# A helical minibinder and its interface with a Flavobacterium protein

The starting design is a 78-residue minibinder that lays two helices against its target, an aspartate/homoserine dehydrogenase NAD-binding domain-containing protein from Flavobacterium. Every structure and binding outcome here is computed rather than measured.

Target sequence: MNNRINIVLFGIGNVGSALINKVLKERKGLALDNKIDLRFPVITNSSVAFFEKEGVNFSWEANFIQFGIPFKMEDVVQYLHANNISNLIAVDASGDDSLPLDYTKLLKSGFNVVSVNKNATGLPASFKDEVKLAASVHGLEALFLGAPKDSRGEIVQKLFEALVEIAEKQKKIAA

Starting design: SEEEEEILDEIFLALFRIYDAIKDAMMAVKKEMEKLPPDSEEYKRLAEIYSELDDIKDIVKSLIIFVFKLWKEVERRR

Structure prediction before any mutation:
């Protein structure tokens, strides 16, 4: 039985789009080899979100353009609760300078957090420790990934591996 | 200086905790509003409180960003 992990992706620029396409490409392999099912029920840019309860497919770019709607963070959390979508990871692949201030709220709402946002990774260690403490209190993960010299491909690979690792940990806890 | 960096870090973290508390208060207000008819007086009063908290949240966020920029500038010079 596959362990479904639901990803809210903030940022569909070069890193975010490559992550979506990699996850979609690897879906069958993850199901067969790892019993893991990674889905993106929400993908966003800075102002617009596309919501799809069963997760995006290879038409996601066209669907985002055609069906994306303005959103606030509260809309994302409400959507997930209303549709009973659980096992959550918030991926911050944006360049937003204020989104990292919301990481503790996301953790309190049941999201694991994985960030490659340079405005988060460059914050003081005390802030990152505060976020990681919040994650620990809620039995969740908070990961800050990426080095300044990493290529897009290296960042996407680190993100993908982190998602699989969280999914494997979730699978073991449920077992 | 190193002392200046530490002070800015302490201010940043304090402001972040205030920001987080404001968001908790806003969530609590919104949950109560969801129980009420949108045209009720109770709903309208809570909506005003929510709006005021949102304004304060934005002010605190702006200050956090300002303090962070100062912290980065001090760190870079070190």
């Amino acid at each position: 039985m596959n362990n479904r992990i639901n990803i809210v992706l903030f940022g569909i620029g070069n890193v975010g789009s490559a992550l979506i396409n990699k996850v979609l490409k690897e879906r069958k392999g993850l199901a067969l080899d790892n019993k893991i099912d990674l889905r993106f029920p929400v993908i966003t840019n800075s102002s617009v979100a596309f919501f799809e309860k069963e997760g995006v497919n290879f038409s996601w770019e066209a669907n985002f353009i055609q069906f994306g709607i303005p959103f606030k963070m509260e809309d994302v959390v409400q959507y997930l609760h209303a549709n009973n979508i659980s096992n959550l990871i918030a991926v911050d692949a944006s360049g937003d300078d204020s989104l990292p201030l919301d990481y503790t709220k996301l953790l309190k709402s049941g999201f694991n957090v994985v960030s490659v946002n340079k405005n988060a990774t460059g914050l003081p260690a005390s802030f990152k420790d505060e976020v990681k403490l919040a994650a620990s209190v809620h039995g969740l993960e908070a990961l800050f990934l990426g080095a300044p010299k990493d290529s897009r491909g290296e960042i996407v690979q680190k993100l993908f591996e982190a998602l699989v690792e969280i999914a494997e940990k979730q699978k073991k806890i449920a077992a | 200086s190193e002392e200046e960096e530490e002070i800015l870090d302490e201010i940043f973290l304090a402001l972040f905790r205030i920001y987080d508390a404001i968001k908790d208060a806003m969530m609590a207000v919104k949950k109560e509003m969801e129980k009420l008819p949108p045209d009720s007086e109770e709903y309208k009063r809570l909506a005003e409180i929510y709006s005021e908290l949102d304004d304060i949240k934005d002010i605190v966020k702006s200050l956090i960003i300002f303090v962070f920029k100062l912290w980065k500038e001090v760190e870079r010079r070190r």

On the binder's first helix, Phe12, Phe16 and Tyr19 cover a largely nonpolar target surface that includes Leu101, Leu123, Pro124 and Phe127. Around them, binder Asp9 hydrogen-bonds to target Ser126, while Arg17, Asp20, Lys23 and Asp24 pair with opposite charges on the target. The second helix adds contacts through Lys61, Ile64, Phe68 and Trp71.

## Along the first helix

Trial 1 models lysine 23 to leucine, which is predicted to enhance binding. Lys23 forms a salt bridge with target Asp102, whereas Leu23 rests against target Lys105, plausibly suiting the hydrocarbon stem of that side chain. Binder Tyr50 also gains a hydrogen bond to target Glu74. The substitution is carried forward.

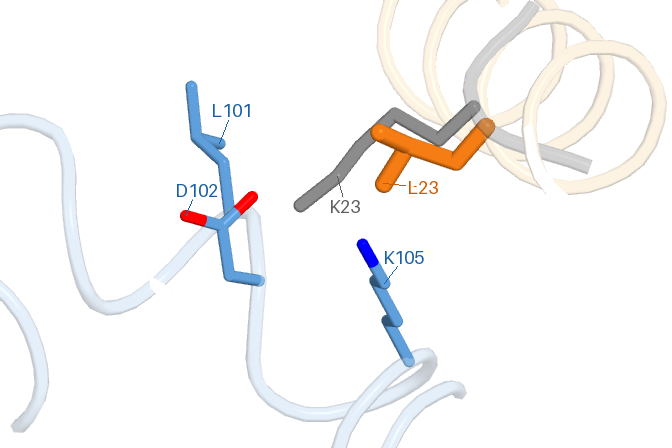
Lysine 23 to leucine, with the old side chain gray, the new one orange, and target Leu101, Asp102 and Lys105 blue. Throughout, dashed lines are the polar contacts of just the one model drawn; some don't hold up in repeat predictions, and the text doesn't count them.

In trial 2, the leucine 13 to asparagine variant is predicted to bind less strongly than the best design so far. Asn13 trades contact with target Glu130 for a hydrogen bond to target Ser126. Binder Ile65 reaches target Ser98, but binder Asp9 leaves target Pro124. The new bond may not repay the lost packing, and leucine stays.

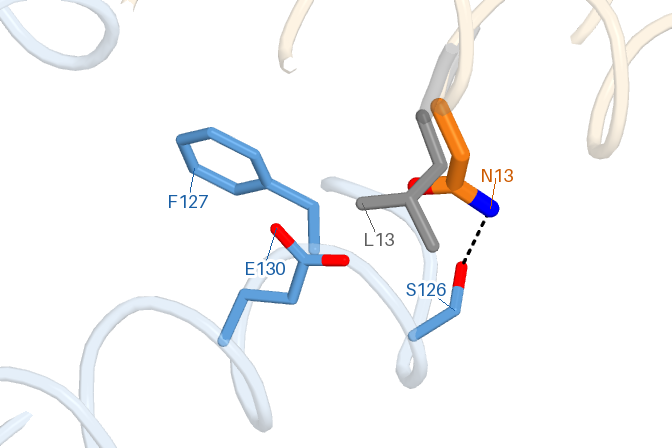
Leucine 13 to asparagine, beside target Ser126, Phe127 and Glu130.

Trial 3 combines phenylalanine 16 to leucine, leucine 23 to arginine and lysine 30 to tyrosine, making the modeled interaction far weaker. Phe16 spans target Leu101, Thr104, Phe127 and Glu130, but Leu16 reaches only Phe127. Arg23 pairs with target Glu74 and Asp102, and Tyr30 replaces a salt bridge to Glu74 with contacts to target Glu74, Asp75 and Gln78. These outer gains may not offset the thinner center, though no substitution is isolated. All are dropped.

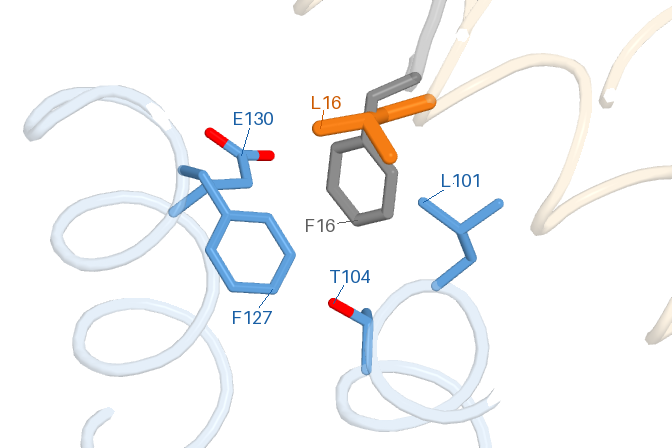
Phenylalanine 16 to leucine, facing target Leu101, Thr104, Phe127 and Glu130.

Trial 4 models aspartate 9 to phenylalanine, arginine 17 to lysine and lysine 30 to asparagine, and predicted binding suffers greatly. The original residues make polar links to target Ser126, Glu130 and Glu74, respectively. The variant cannot be placed reliably on the target, so its contacts offer no explanation. It is set aside.

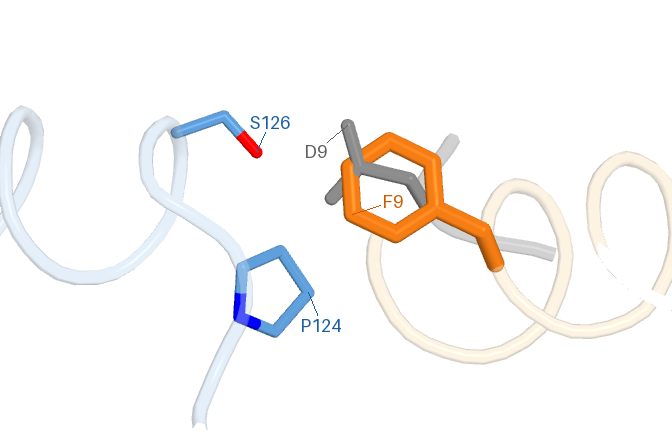
Aspartate 9 to phenylalanine, near target Pro124 and Ser126.

In trial 5, the variant with phenylalanine 16 to threonine, tyrosine 50 to tryptophan and lysine 72 to aspartate is expected to bind less strongly. Thr16 retains only target Phe127, and binder Asp20 loses its hydrogen bond to target Thr104. Trp50 merely grazes target Glu74, while position 72 makes no lasting contact either way. Losing the Phe16 ring is again a plausible cause, and nothing is kept.

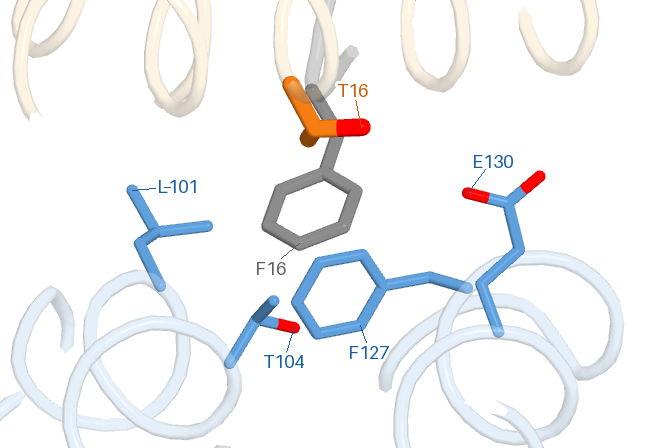
Phenylalanine 16 to threonine, facing target Leu101, Thr104, Phe127 and Glu130.

Relative to the best design so far, trial 6's aspartate 9 to glutamate, methionine 27 to glutamate and lysine 30 to arginine make the predicted interaction stronger. Glu9 preserves the contacts with target Pro124 and Ser126. Glu27 only brushes target Lys105, where methionine packed, but brings a complementary charge. Arg30 lies against target Gln78 instead of pairing with target Glu74. The credit cannot be divided, and all three are carried forward.

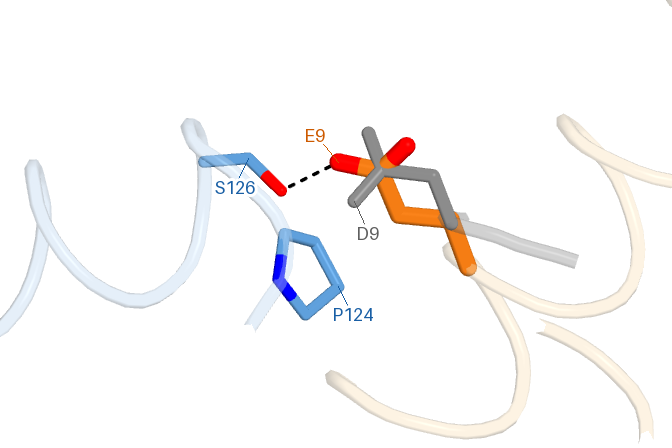
Aspartate 9 to glutamate, near target Pro124 and Ser126.

## The aromatic center and its surroundings

Trial 7 models phenylalanine 12 to tyrosine, which is predicted to impair binding severely. Both rings touch target Leu123, Pro124 and Phe127, so the contacts do not explain the loss. One possibility is the cost of burying a hydroxyl without a hydrogen-bond partner. Phenylalanine stays.

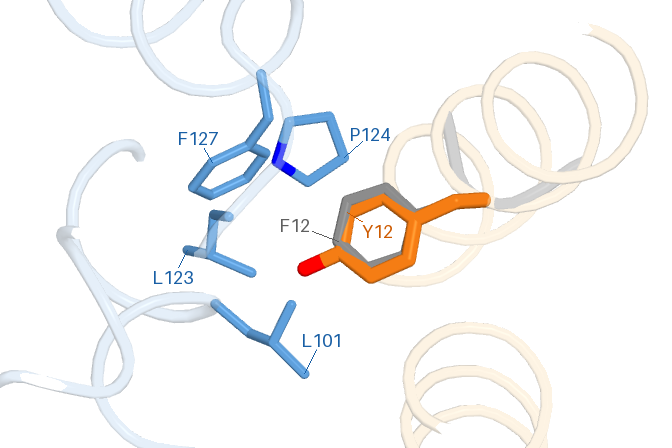
Phenylalanine 12 to tyrosine, among target Leu101, Leu123, Pro124 and Phe127.

In trial 8, the tyrosine 19 to phenylalanine variant binds less strongly in the model. The ring still meets target Leu101, but its hydrogen bond to target Asp102 disappears. Here the hydroxyl has a partner and seems useful, so tyrosine remains.

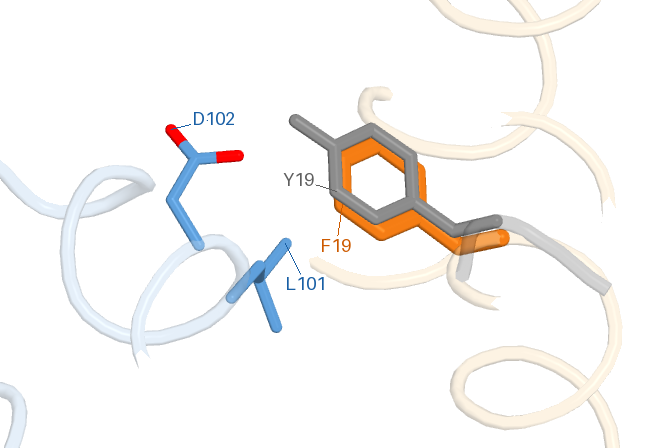
Tyrosine 19 to phenylalanine, beside target Leu101 and Asp102.

Trial 9 joins leucine 13 to alanine, tyrosine 19 to tryptophan and tyrosine 50 to threonine, making the computed interaction much weaker. Ala13 gives up target Ser126 and Phe127, and Thr50 loses a faint touch on target Glu74. Trp19 hydrogen-bonds to the backbone of target Leu101 instead of to Asp102, and binder Glu9 loses its bond to Ser126. Several losses may add up, and the set is discarded.

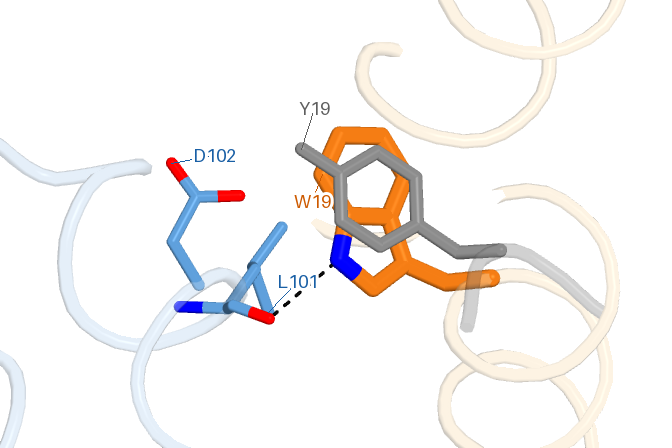
Tyrosine 19 to tryptophan, beside target Leu101 and Asp102.

Trial 10 models glutamate 34 to threonine, which leaves predicted binding essentially unaffected. Neither side chain engages the target consistently, which probably explains the indifference, although binder Ile65 gains contact with target Asp97. Glutamate is retained.

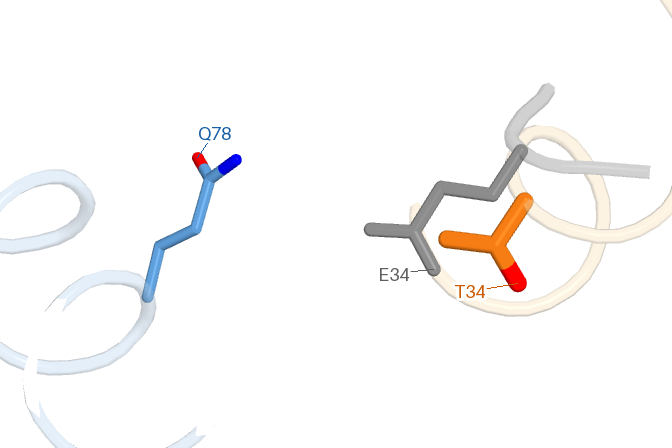
Glutamate 34 to threonine, with target Gln78.

## Along the second helix

In trial 11, the phenylalanine 68 to leucine variant is predicted to bind more strongly than the best design so far. Phe68 touches target Gly122 and Leu123, while Leu68 touches only Leu123. Binder Phe12 loses Leu123, and binder Ile65 gains target Asp97. The smaller side chain may let the helix settle against the target's loops, but the Ile65 contact also appears in trial 10 without benefit. Leucine is carried forward.

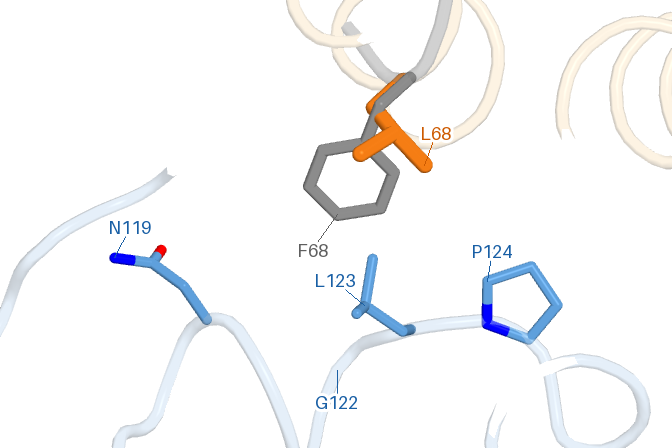
Phenylalanine 68 to leucine, near target Asn119, Gly122, Leu123 and Pro124.

In trial 12, aspartate 20 to threonine, isoleucine 65 to valine and tryptophan 71 to phenylalanine make the predicted interaction far weaker. Thr20 cannot keep the salt bridge to target Lys108, Val65 holds target Asp97 but loses Ser98, and Phe71 offers target Pro124 a smaller ring. Binder Glu27 also loses a salt bridge to target Lys105. Lost charge pairing and packing may both contribute, and none of these is kept.

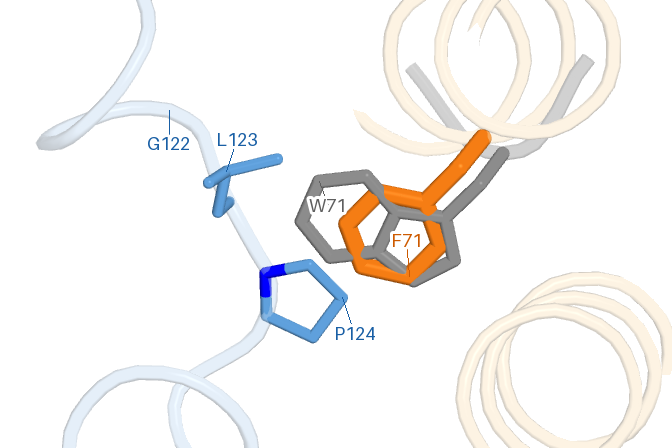
Tryptophan 71 to phenylalanine, near target Gly122, Leu123 and Pro124.

Trial 13 models lysine 69 to histidine, and computed binding is about the same. As at position 34, neither residue holds a stable contact with the target. Lysine stays.

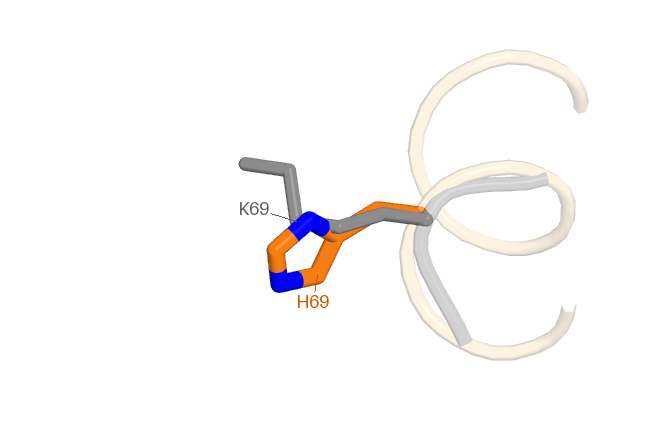
Lysine 69 to histidine, with no target residue close enough to draw.

## Around target Ser126, Leu101 and Phe127

In trial 14, the glutamate 9 to phenylalanine variant is predicted to bind far less strongly. The ring still meets target Pro124 but cannot hydrogen-bond to target Ser126, as both aspartate and glutamate do. This suggests the position needs a polar acceptor, and glutamate remains.

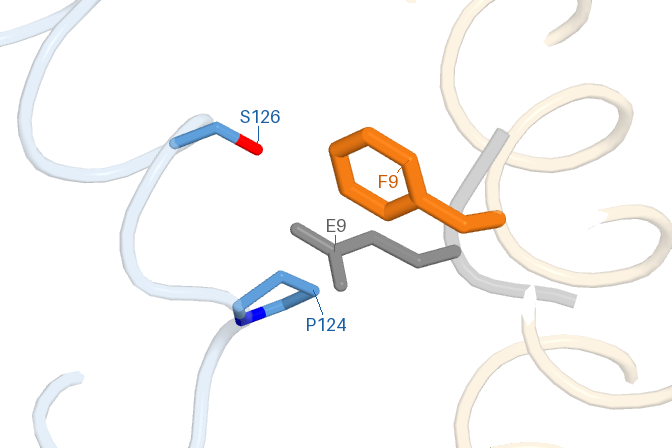
Glutamate 9 to phenylalanine, near target Pro124 and Ser126.

Relative to the best design so far, tyrosine 19 to tryptophan, alone in trial 15, makes the modeled interaction weaker. Trp19 again bonds to the backbone of target Leu101 in place of Asp102, and binder Ile65 loses target Asp97 and Ser98. Both replacements at position 19 sacrifice the Asp102 bond, which points to its value. Tyrosine stays.

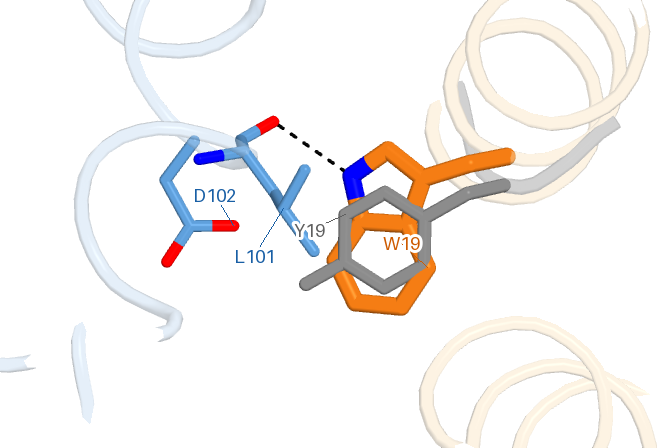
Tyrosine 19 to tryptophan, with target Leu101 and Asp102.

Trial 16 models phenylalanine 16 to isoleucine, which is expected to impair binding. Ile16 keeps target Phe127 but loses Leu101 and Thr104, and binder Asp20 no longer pairs with target Lys108. Like leucine and threonine, isoleucine seems too short to span this surface, and it is not adopted.

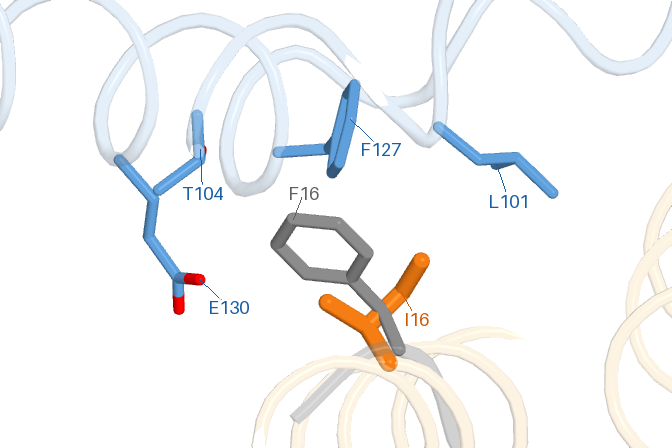
Phenylalanine 16 to isoleucine, facing target Leu101, Thr104, Phe127 and Glu130.

In trial 17, the variant with phenylalanine 12 to tyrosine, tyrosine 50 to histidine and arginine 77 to glutamine is predicted to bind less strongly. Tyr12 keeps target Pro124 and Phe127, His50 keeps the hydrogen bond to target Glu74, and binder position 77 remains unengaged. Binder Phe16, however, loses Phe127. Trial 7 makes Tyr12 the likeliest cause, and the set is dropped.

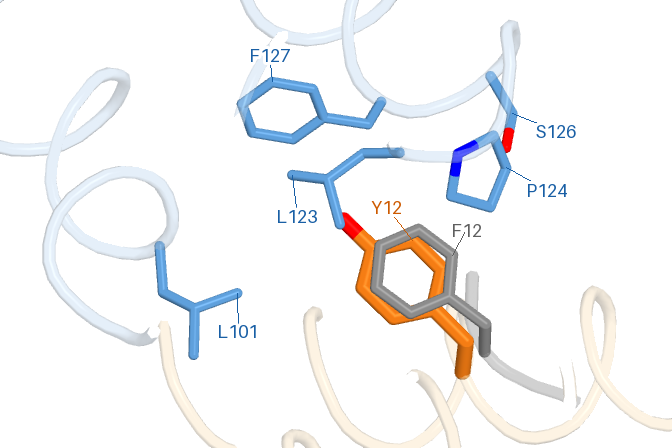
Phenylalanine 12 to tyrosine, among target Leu101, Leu123, Pro124, Ser126 and Phe127.

## The whole interface

The best design overall comes from trial 11 and is predicted to bind far better than the start. It carries aspartate 9 to glutamate, lysine 23 to leucine, methionine 27 to glutamate, lysine 30 to arginine and phenylalanine 68 to leucine.

Final design: SEEEEEILEEIFLALFRIYDAILDAMEAVRKEMEKLPPDSEEYKRLAEIYSELDDIKDIVKSLIIFVLKLWKEVERRR

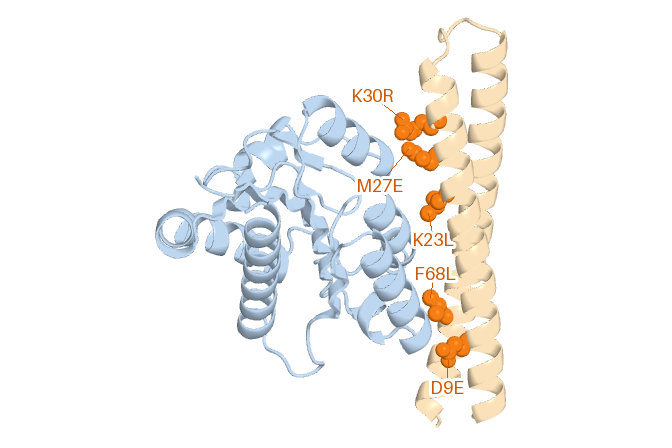
The final complex, with the target pale blue, the binder pale orange, and side chains that differ from the start as orange spheres.

The predictions favor a binder centered on Phe12 and Phe16, supported by Leu13, over the target's Leu101, Pro124 and Phe127. They favor tyrosine at binder position 19 to reach target Asp102, and an acidic side chain at 9 for target Ser126. Leucine suits binder positions 23 and 68. The favored design also keeps Trp71 on target Pro124 and pairs Arg17 with target Glu130, Asp20 and Asp24 with target Lys108, and Glu27 with target Lys105, though none of these is tested alone.

The predictions disfavor a hydroxyl on the ring at binder position 12, smaller side chains at 16, asparagine at 13, phenylalanine at 9, and rings at 19 that give up the bond to target Asp102. The substitutions tried at 34 and 69, off the contact surface, make little difference.